Target, a DUF1854 domain-containing protein from the TACK group: MNDELKAIDPKTVKVLKAGLDTVDISVNGKLYSNVIPRKPFPLSHPEVVLLCTEDGREIGVIEDCRKLDAKSRGELEKVLDVIYYIPRIKRINKIDHKEQKYVWKVEIEEGKDIEIVTWSRCVRIMPDGRIFIKDVNGHYYEVRSLSSLDLKSKILLGTMI

Starting minibinder: QISPKMKKKFKLFKQLLKLFLRLMFKKLKKFKNNKKKKKKFKKKIETLLYYAIDEFLAFFFSQ

Folding the sequences together gives this model.
Amino acid sequence: MNDELKAIDPKTVKVLKAGLDTVDISVNGKLYSNVIPRKPFPLSHPEVVLLCTEDGREIGVIEDCRKLDAKSRGELEKVLDVIYYIPRIKRINKIDHKEQKYVWKVEIEEGKDIEIVTWSRCVRIMPDGRIFIKDVNGHYYEVRSLSSLDLKSKILLGTMI
Amino acid sequence: QISPKMKKKFKLFKQLLKLFLRLMFKKLKKFKNNKKKKKKFKKKIETLLYYAIDEFLAFFFSQ
């Protein structure tokens, strides 16, 4: 059995049908049903997509899903966006320190106010300027860039760095 | 005592880490005509690697 992870040529990929969390997909002319797409690096390399069979075998890796044809890319990204949803923080209203935890009151881009509970070392700054906040359950929240925040939000975020 | 399922997951982890490193080296090669950007990116490689390993471990153990 070949255990080596195969690089998939994006030009050979056609997404034929998309379900809630699976795709039916053609890779190099071979048809796969109920394929589970995964992101091994959802924060640092969101363009990398791992394709898995239902039974957990790796079909291969698409090193850059942006090179897929527009229809296949759109269908694949739609499924992945459901699986790997990362809310984007538009504004930070308050951060309270309670019992060794920090409680953040934030507004996300959809306009909804949410509460995030974090430890003290929860902020990760990416080289491209994206900022991620990790909650106590391991879920991530994104700030698009420092410049995307108003002054109050910047000051509050700075207290957690 | 590593189970066969966990052993298979570690093998996948090693392969994906290798992929991550290859992608990082590709980015480094893109700066071959800009020594300042190349040096700046090299200084950030350790941080990028740490974040990528942590992302994968979170993904890995959430399964």

All structures and outcomes here come from computation, so "better" and "worse" describe predictions, not measured binding.

## Round 1

With K26R+D54E+F56A, predicted affinity rises, and this design becomes the parent. On binder helix 1, K26 only grazes target E63, whereas R26 forms a salt bridge with it. On helix 2, the longer E54 keeps the salt bridge to target R124, and A56 removes a ring that made little contact. Binder F59 also gains packing against target P40 and L50. The new bridge and packing plausibly help, but no single substitution can take the credit.

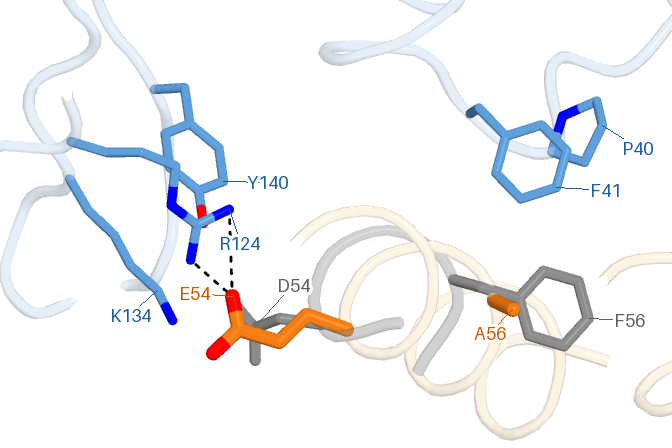
D54E and F56A near target P40, F41 and R124, with old side chains gray, new ones orange and target residues blue. Only one of the repeated predictions is pictured each time, with dashes for its possible hydrogen bonds; a bond that most other predictions lack is treated as absent in the text.

## Round 2

K8R raises predicted affinity and is carried forward. On helix 1, K8 brushes target R57 and E58, while R8 has no lasting contact with the target. The contacts do not explain this gain.

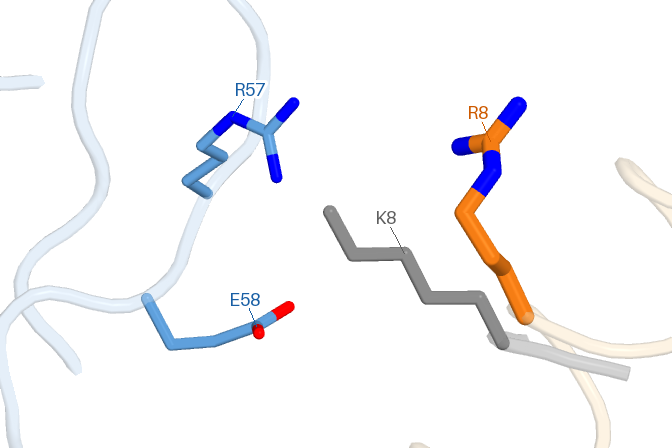
K8R beside target R57 and E58.

## Round 3

Predicted affinity rises with L23I+K44S+F59Y, giving a new parent. On helix 1, position 23 moves from target H45 and E63 to the nonpolar V48, a natural partner for isoleucine. On helix 2, S44 still rests on target P127, and Y59 keeps target R38 and L50 but leaves P40. Binder R22 gains a hydrogen bond to the backbone of target L5, and binder K27 engages target H45 and E47, so the benefit may be partly indirect.

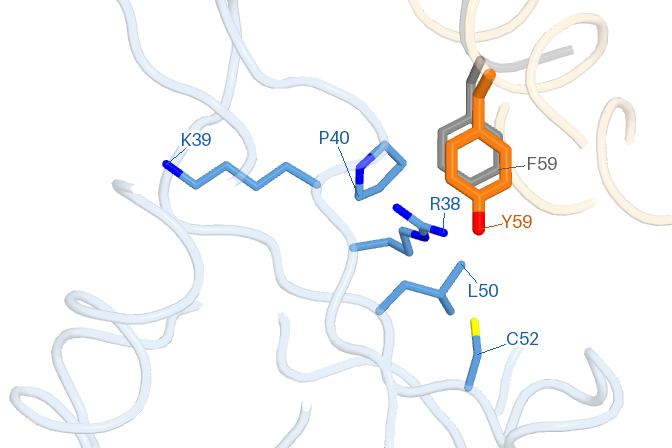
F59Y with target R38, P40, L50 and C52.

## Round 4

L16F+Y51F lowers predicted affinity, so the parent stays. On helix 1, F16 adds target L5 and L50 to the leucine's contact with P40. On helix 2, F51 keeps target R124 and M126 and adds L43, F132 and Y140. Yet binder R22 loses its bonds to target E4 and L5. The extra bulk at 16 may displace helix 1, or the hydroxyl at 51 may be missed.

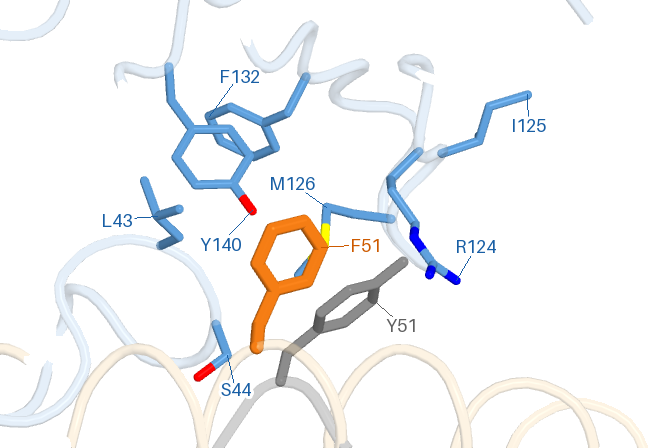
Y51F among target L43, R124, M126, F132 and Y140.

## Round 5

Q15N+S44D+I45F becomes the parent, as predicted affinity rises. The shorter N15 on helix 1 preserves both the hydrogen bond to the backbone of target D3 and the packing on L5. On helix 2, D44 stays against target P127, and position 45 has no stable target contact before or after. These contacts leave the improvement unexplained.

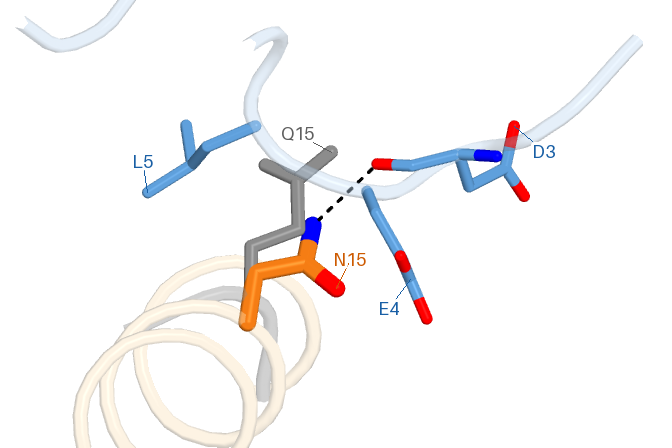
Q15N next to target D3, E4 and L5.

## Round 6

Predicted affinity falls sharply with K18R+D44E+E55R, and the design is dropped. Binder position 18 still skims target E4, and position 44 still meets P127. The major change is on helix 2, where E55 lies along the target's F41–S44 loop and hydrogen-bonds to the backbone of L43 and S44 and to the S44 side chain. A carboxylate is well suited to accepting bonds from backbone NH groups. Arginine cannot do this and retains only P42, making it the likely cause.

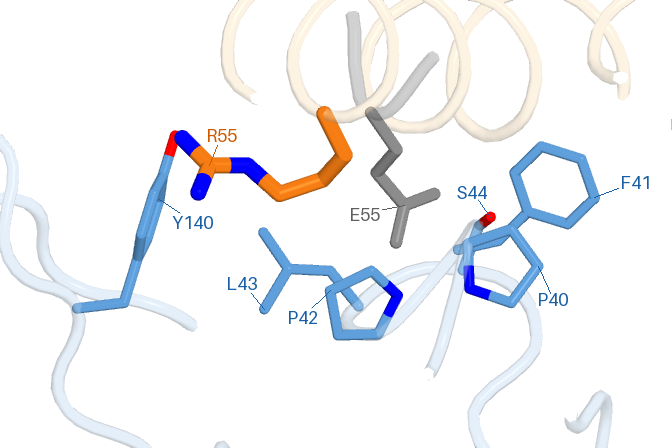
E55R at the target loop from P40 to S44.

## Round 7

For I23L+E54Q+E55K, predicted affinity again falls steeply, and the parent is kept. The complex cannot be modelled with confidence, so the new contacts are unknown. Position 23 returns to leucine, while helix 2 loses the two negative charges that engaged target R124 and the F41–S44 loop. Their loss is a reasonable suspect.

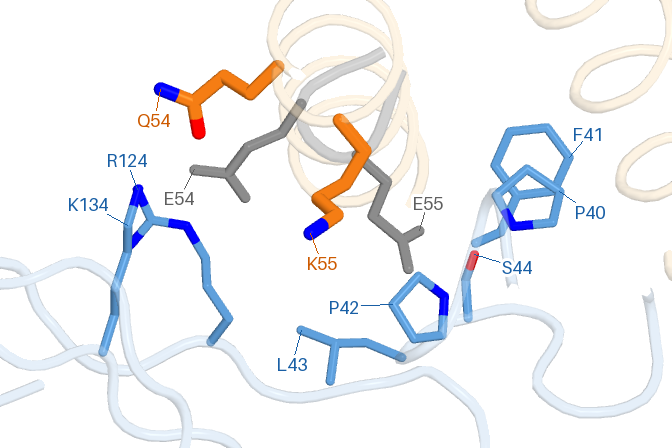
E54Q and E55K with target R124, K134 and the P40–S44 loop.

## Round 8

L19W+R26K+A52S brings a large fall in predicted affinity and is discarded. In the parent, L19 on helix 1 fits against target F41, V61 and E63. Tryptophan reaches V48 and hydrogen-bonds to E63, but gives up F41 and V61. Binder K26 and R22 both lose their salt bridges to target E63. On helix 2, S52 keeps target F41 and adds a hydrogen bond to S44. The new bonds apparently cannot make up for the lost packing and charge pairs.

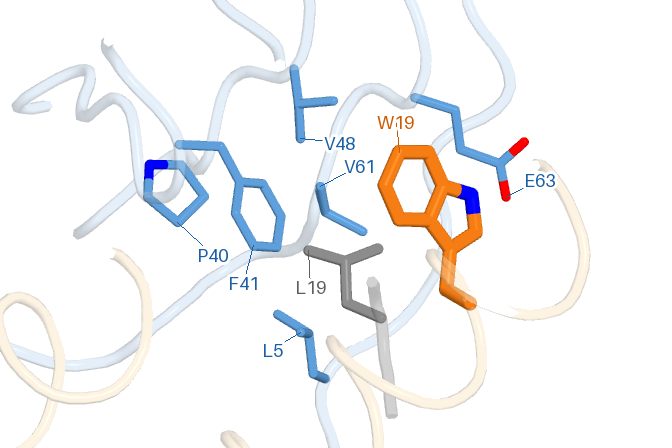
L19W among target F41, V48, V61 and E63.

## Round 9

With R22K+D44L+E55Y, predicted affinity falls a long way, leaving the parent in place. On helix 1, K22 holds target E63 but loses arginine's links to E4 and L5. Binder L44 still touches target P127. Y55 contacts only target P42 and makes none of glutamate's hydrogen bonds, so the damage may come from both helices.

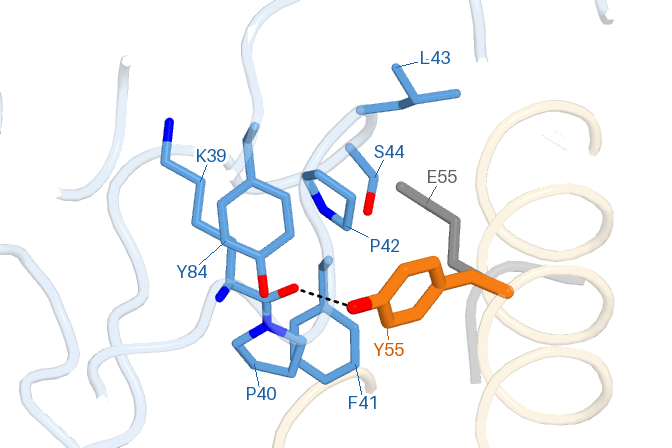
E55Y beside target F41, P42, L43 and S44.

## Round 10

E55A alone makes predicted affinity fall sharply and is not kept. Alanine only brushes target P40, F41 and P42, and the hydrogen bonds to L43 and S44 vanish. This isolates position 55. Because a methyl group is unlikely to clash, the loss points to the missing glutamate interactions, which could also account for much of rounds 6, 7 and 9.

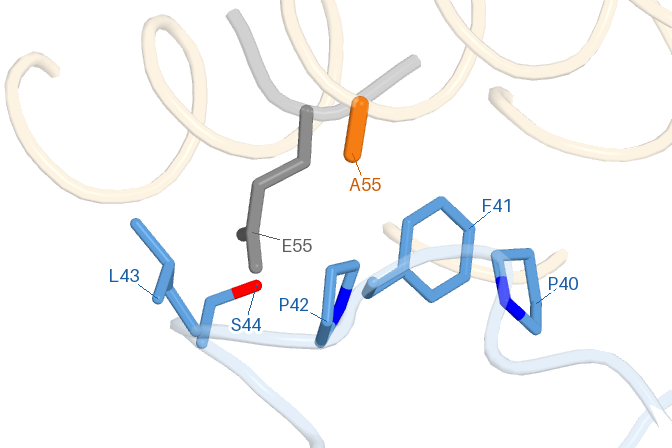
E55A facing target P40 through S44.

## Round 11

Under M24E+Y51S, predicted affinity rises, and the pair enters the parent. On helix 1, E24 turns a glancing contact with target H45 into a hydrogen bond, while binder K27 loses its own bond to that histidine. On helix 2, serine gives up tyrosine's packing on target R124 and M126 and its bond to the I125 backbone, and hydrogen-bonds to R124 instead. Binder E54 gains a bond to target Y140. The ring at 51 is dispensable here, perhaps because a small polar group leaves E54 room to settle.

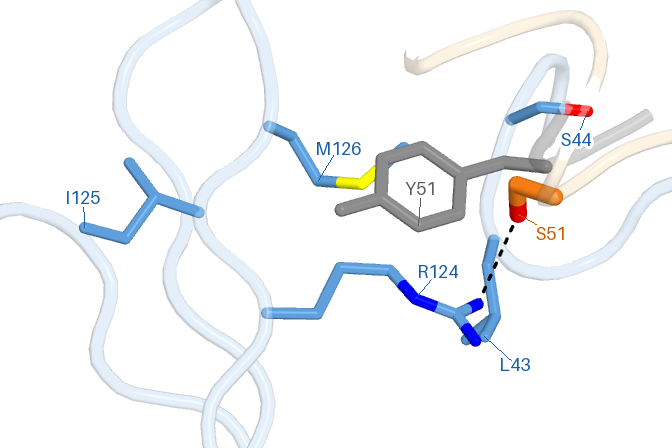
Y51S near target R124, I125 and M126.

## Round 12

Predicted affinity falls heavily for L19I+F20Y+K27Q, all on helix 1, so the parent stands. Y20 retains the ring's packing on target F41 and H45, and position 27 remains marginal to H45. I19 keeps target V61 and gains L5, but loses F41 and E63. Isoleucine branches closer to the backbone than leucine, so shape may be the problem, although the added hydroxyl at 20 could also contribute.

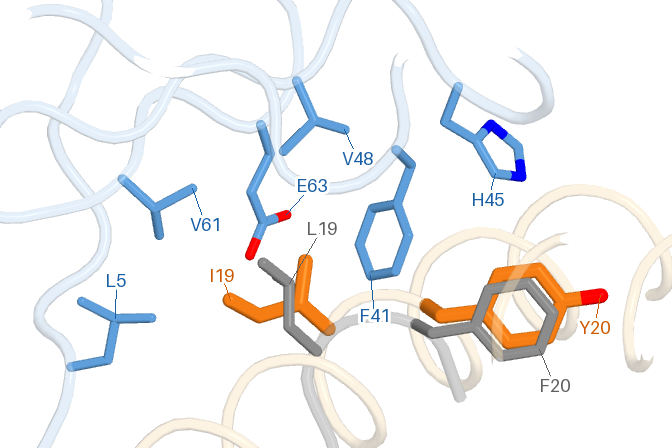
L19I and F20Y with target L5, F41, H45, V61 and E63.

## Round 13

Y50K leaves predicted affinity about level and is not adopted. On helix 2, tyrosine lies against target R124, which lysine hardly reaches, and binder E54 loses a salt bridge to target K134. Neither contact seems essential.

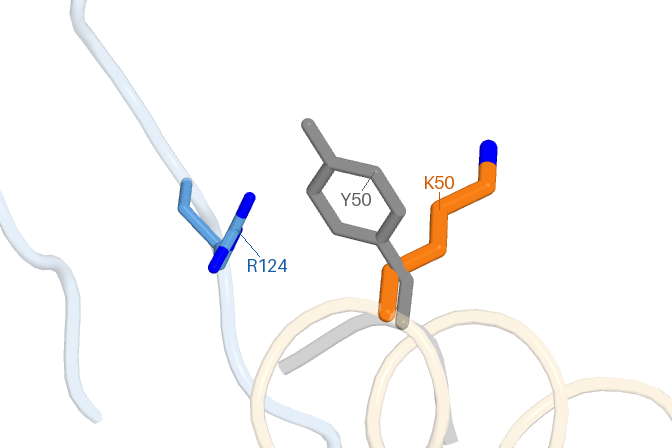
Y50K beside target R124.

## Round 14

With L19V+E55D comes a steep fall in predicted affinity, and the parent is unchanged. Both side chains are shorter. V19 keeps only target V61, while D55 keeps only target P42 and loses the loop hydrogen bonds. Binder E54 also lets go of target Y140. Lost reach on either helix could be responsible.

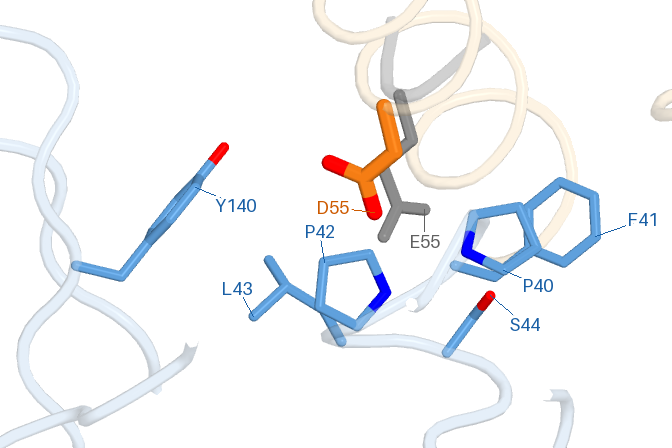
E55D with target Y140 and the P40–S44 loop.

## Round 15

Predicted affinity holds roughly steady with L48I+Y50E+E55D, all on helix 2, and the parent is retained. I48 keeps target P127 but leaves S44, and E50 replaces packing on target R124 with a salt bridge. This time D55 makes the same loop hydrogen bonds as glutamate. Aspartate can therefore serve in some settings. The fall in round 14 may owe more to L19V, or the accompanying substitutions here may compensate for the shorter acid.

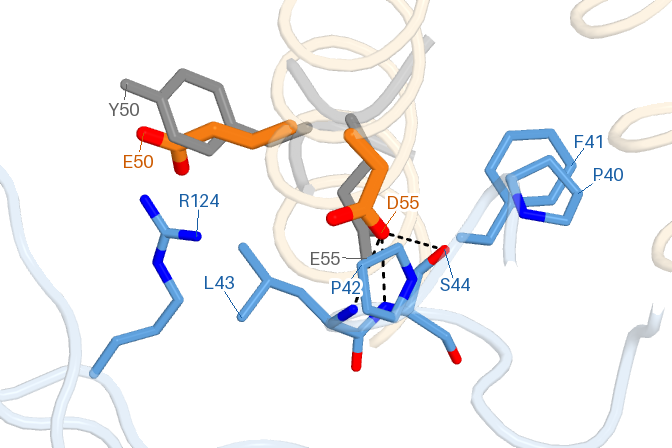
E55D and Y50E with target R124 and the P40–S44 loop.

## Round 16

A56Q+Y59E makes predicted affinity fall and is set aside. On helix 2, Q56 goes beyond alanine's light contact, packing on target F41 and hydrogen-bonding to the P40 backbone. E59 forms a salt bridge with target R38 but forfeits the ring's packing on R38 and L50. That packing may be worth more than a charge pair, or glutamine may crowd the loop.

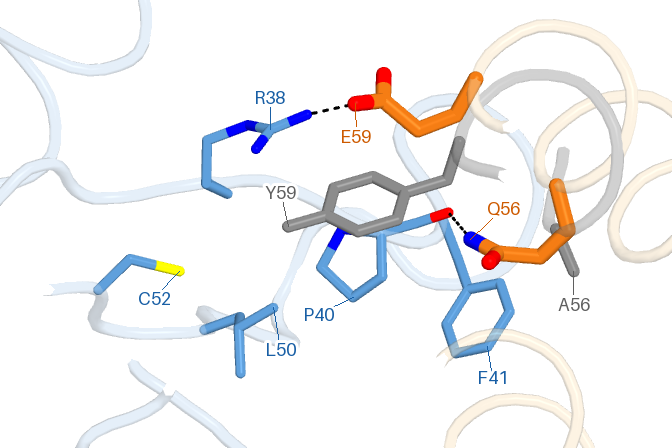
A56Q and Y59E near target R38, P40, F41 and L50.

## What the target favors

The best design comes from round 11, with a confidently modelled interface and predicted affinity far above the start.

Its sequence: QISPKMKRKFKLFKNLLKLFLRIEFRKLKKFKNNKKKKKKFKKDFETLLYSAIEEALAYFFSQ

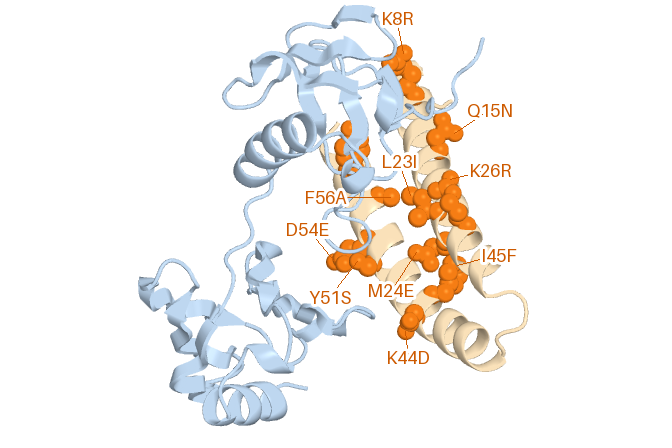
The final complex, with the target pale blue, the binder pale orange and side chains that differ from the start as orange spheres.

The predictions most clearly favor a carboxylate at binder position 55, hydrogen-bonded to target L43 and S44. Glutamate is the dependable choice, while aspartate holds up in only one of two settings. Avoid alanine and, on less direct evidence, basic or aromatic residues.

Around target F41, the predictions favor nonpolar packing from binder L19, F20 and A52. Every design replacing L19 fares far worse, though always alongside other substitutions. The best design also keeps leucine at 16, alanine at 56 and an aromatic ring at 59 against target R38 and L50.

Polar partners complete the modelled interface: binder R22 and R26 for target E63, E54 for target R124, K134 and Y140, S51 for target R124, E24 for target H45, and K11 and N15 for target D3. Binder positions 44 and 50 tolerate varied side chains. The predictions do not favor adding bulk or hydrogen bonds at the expense of the loop bonds or the packing on target F41.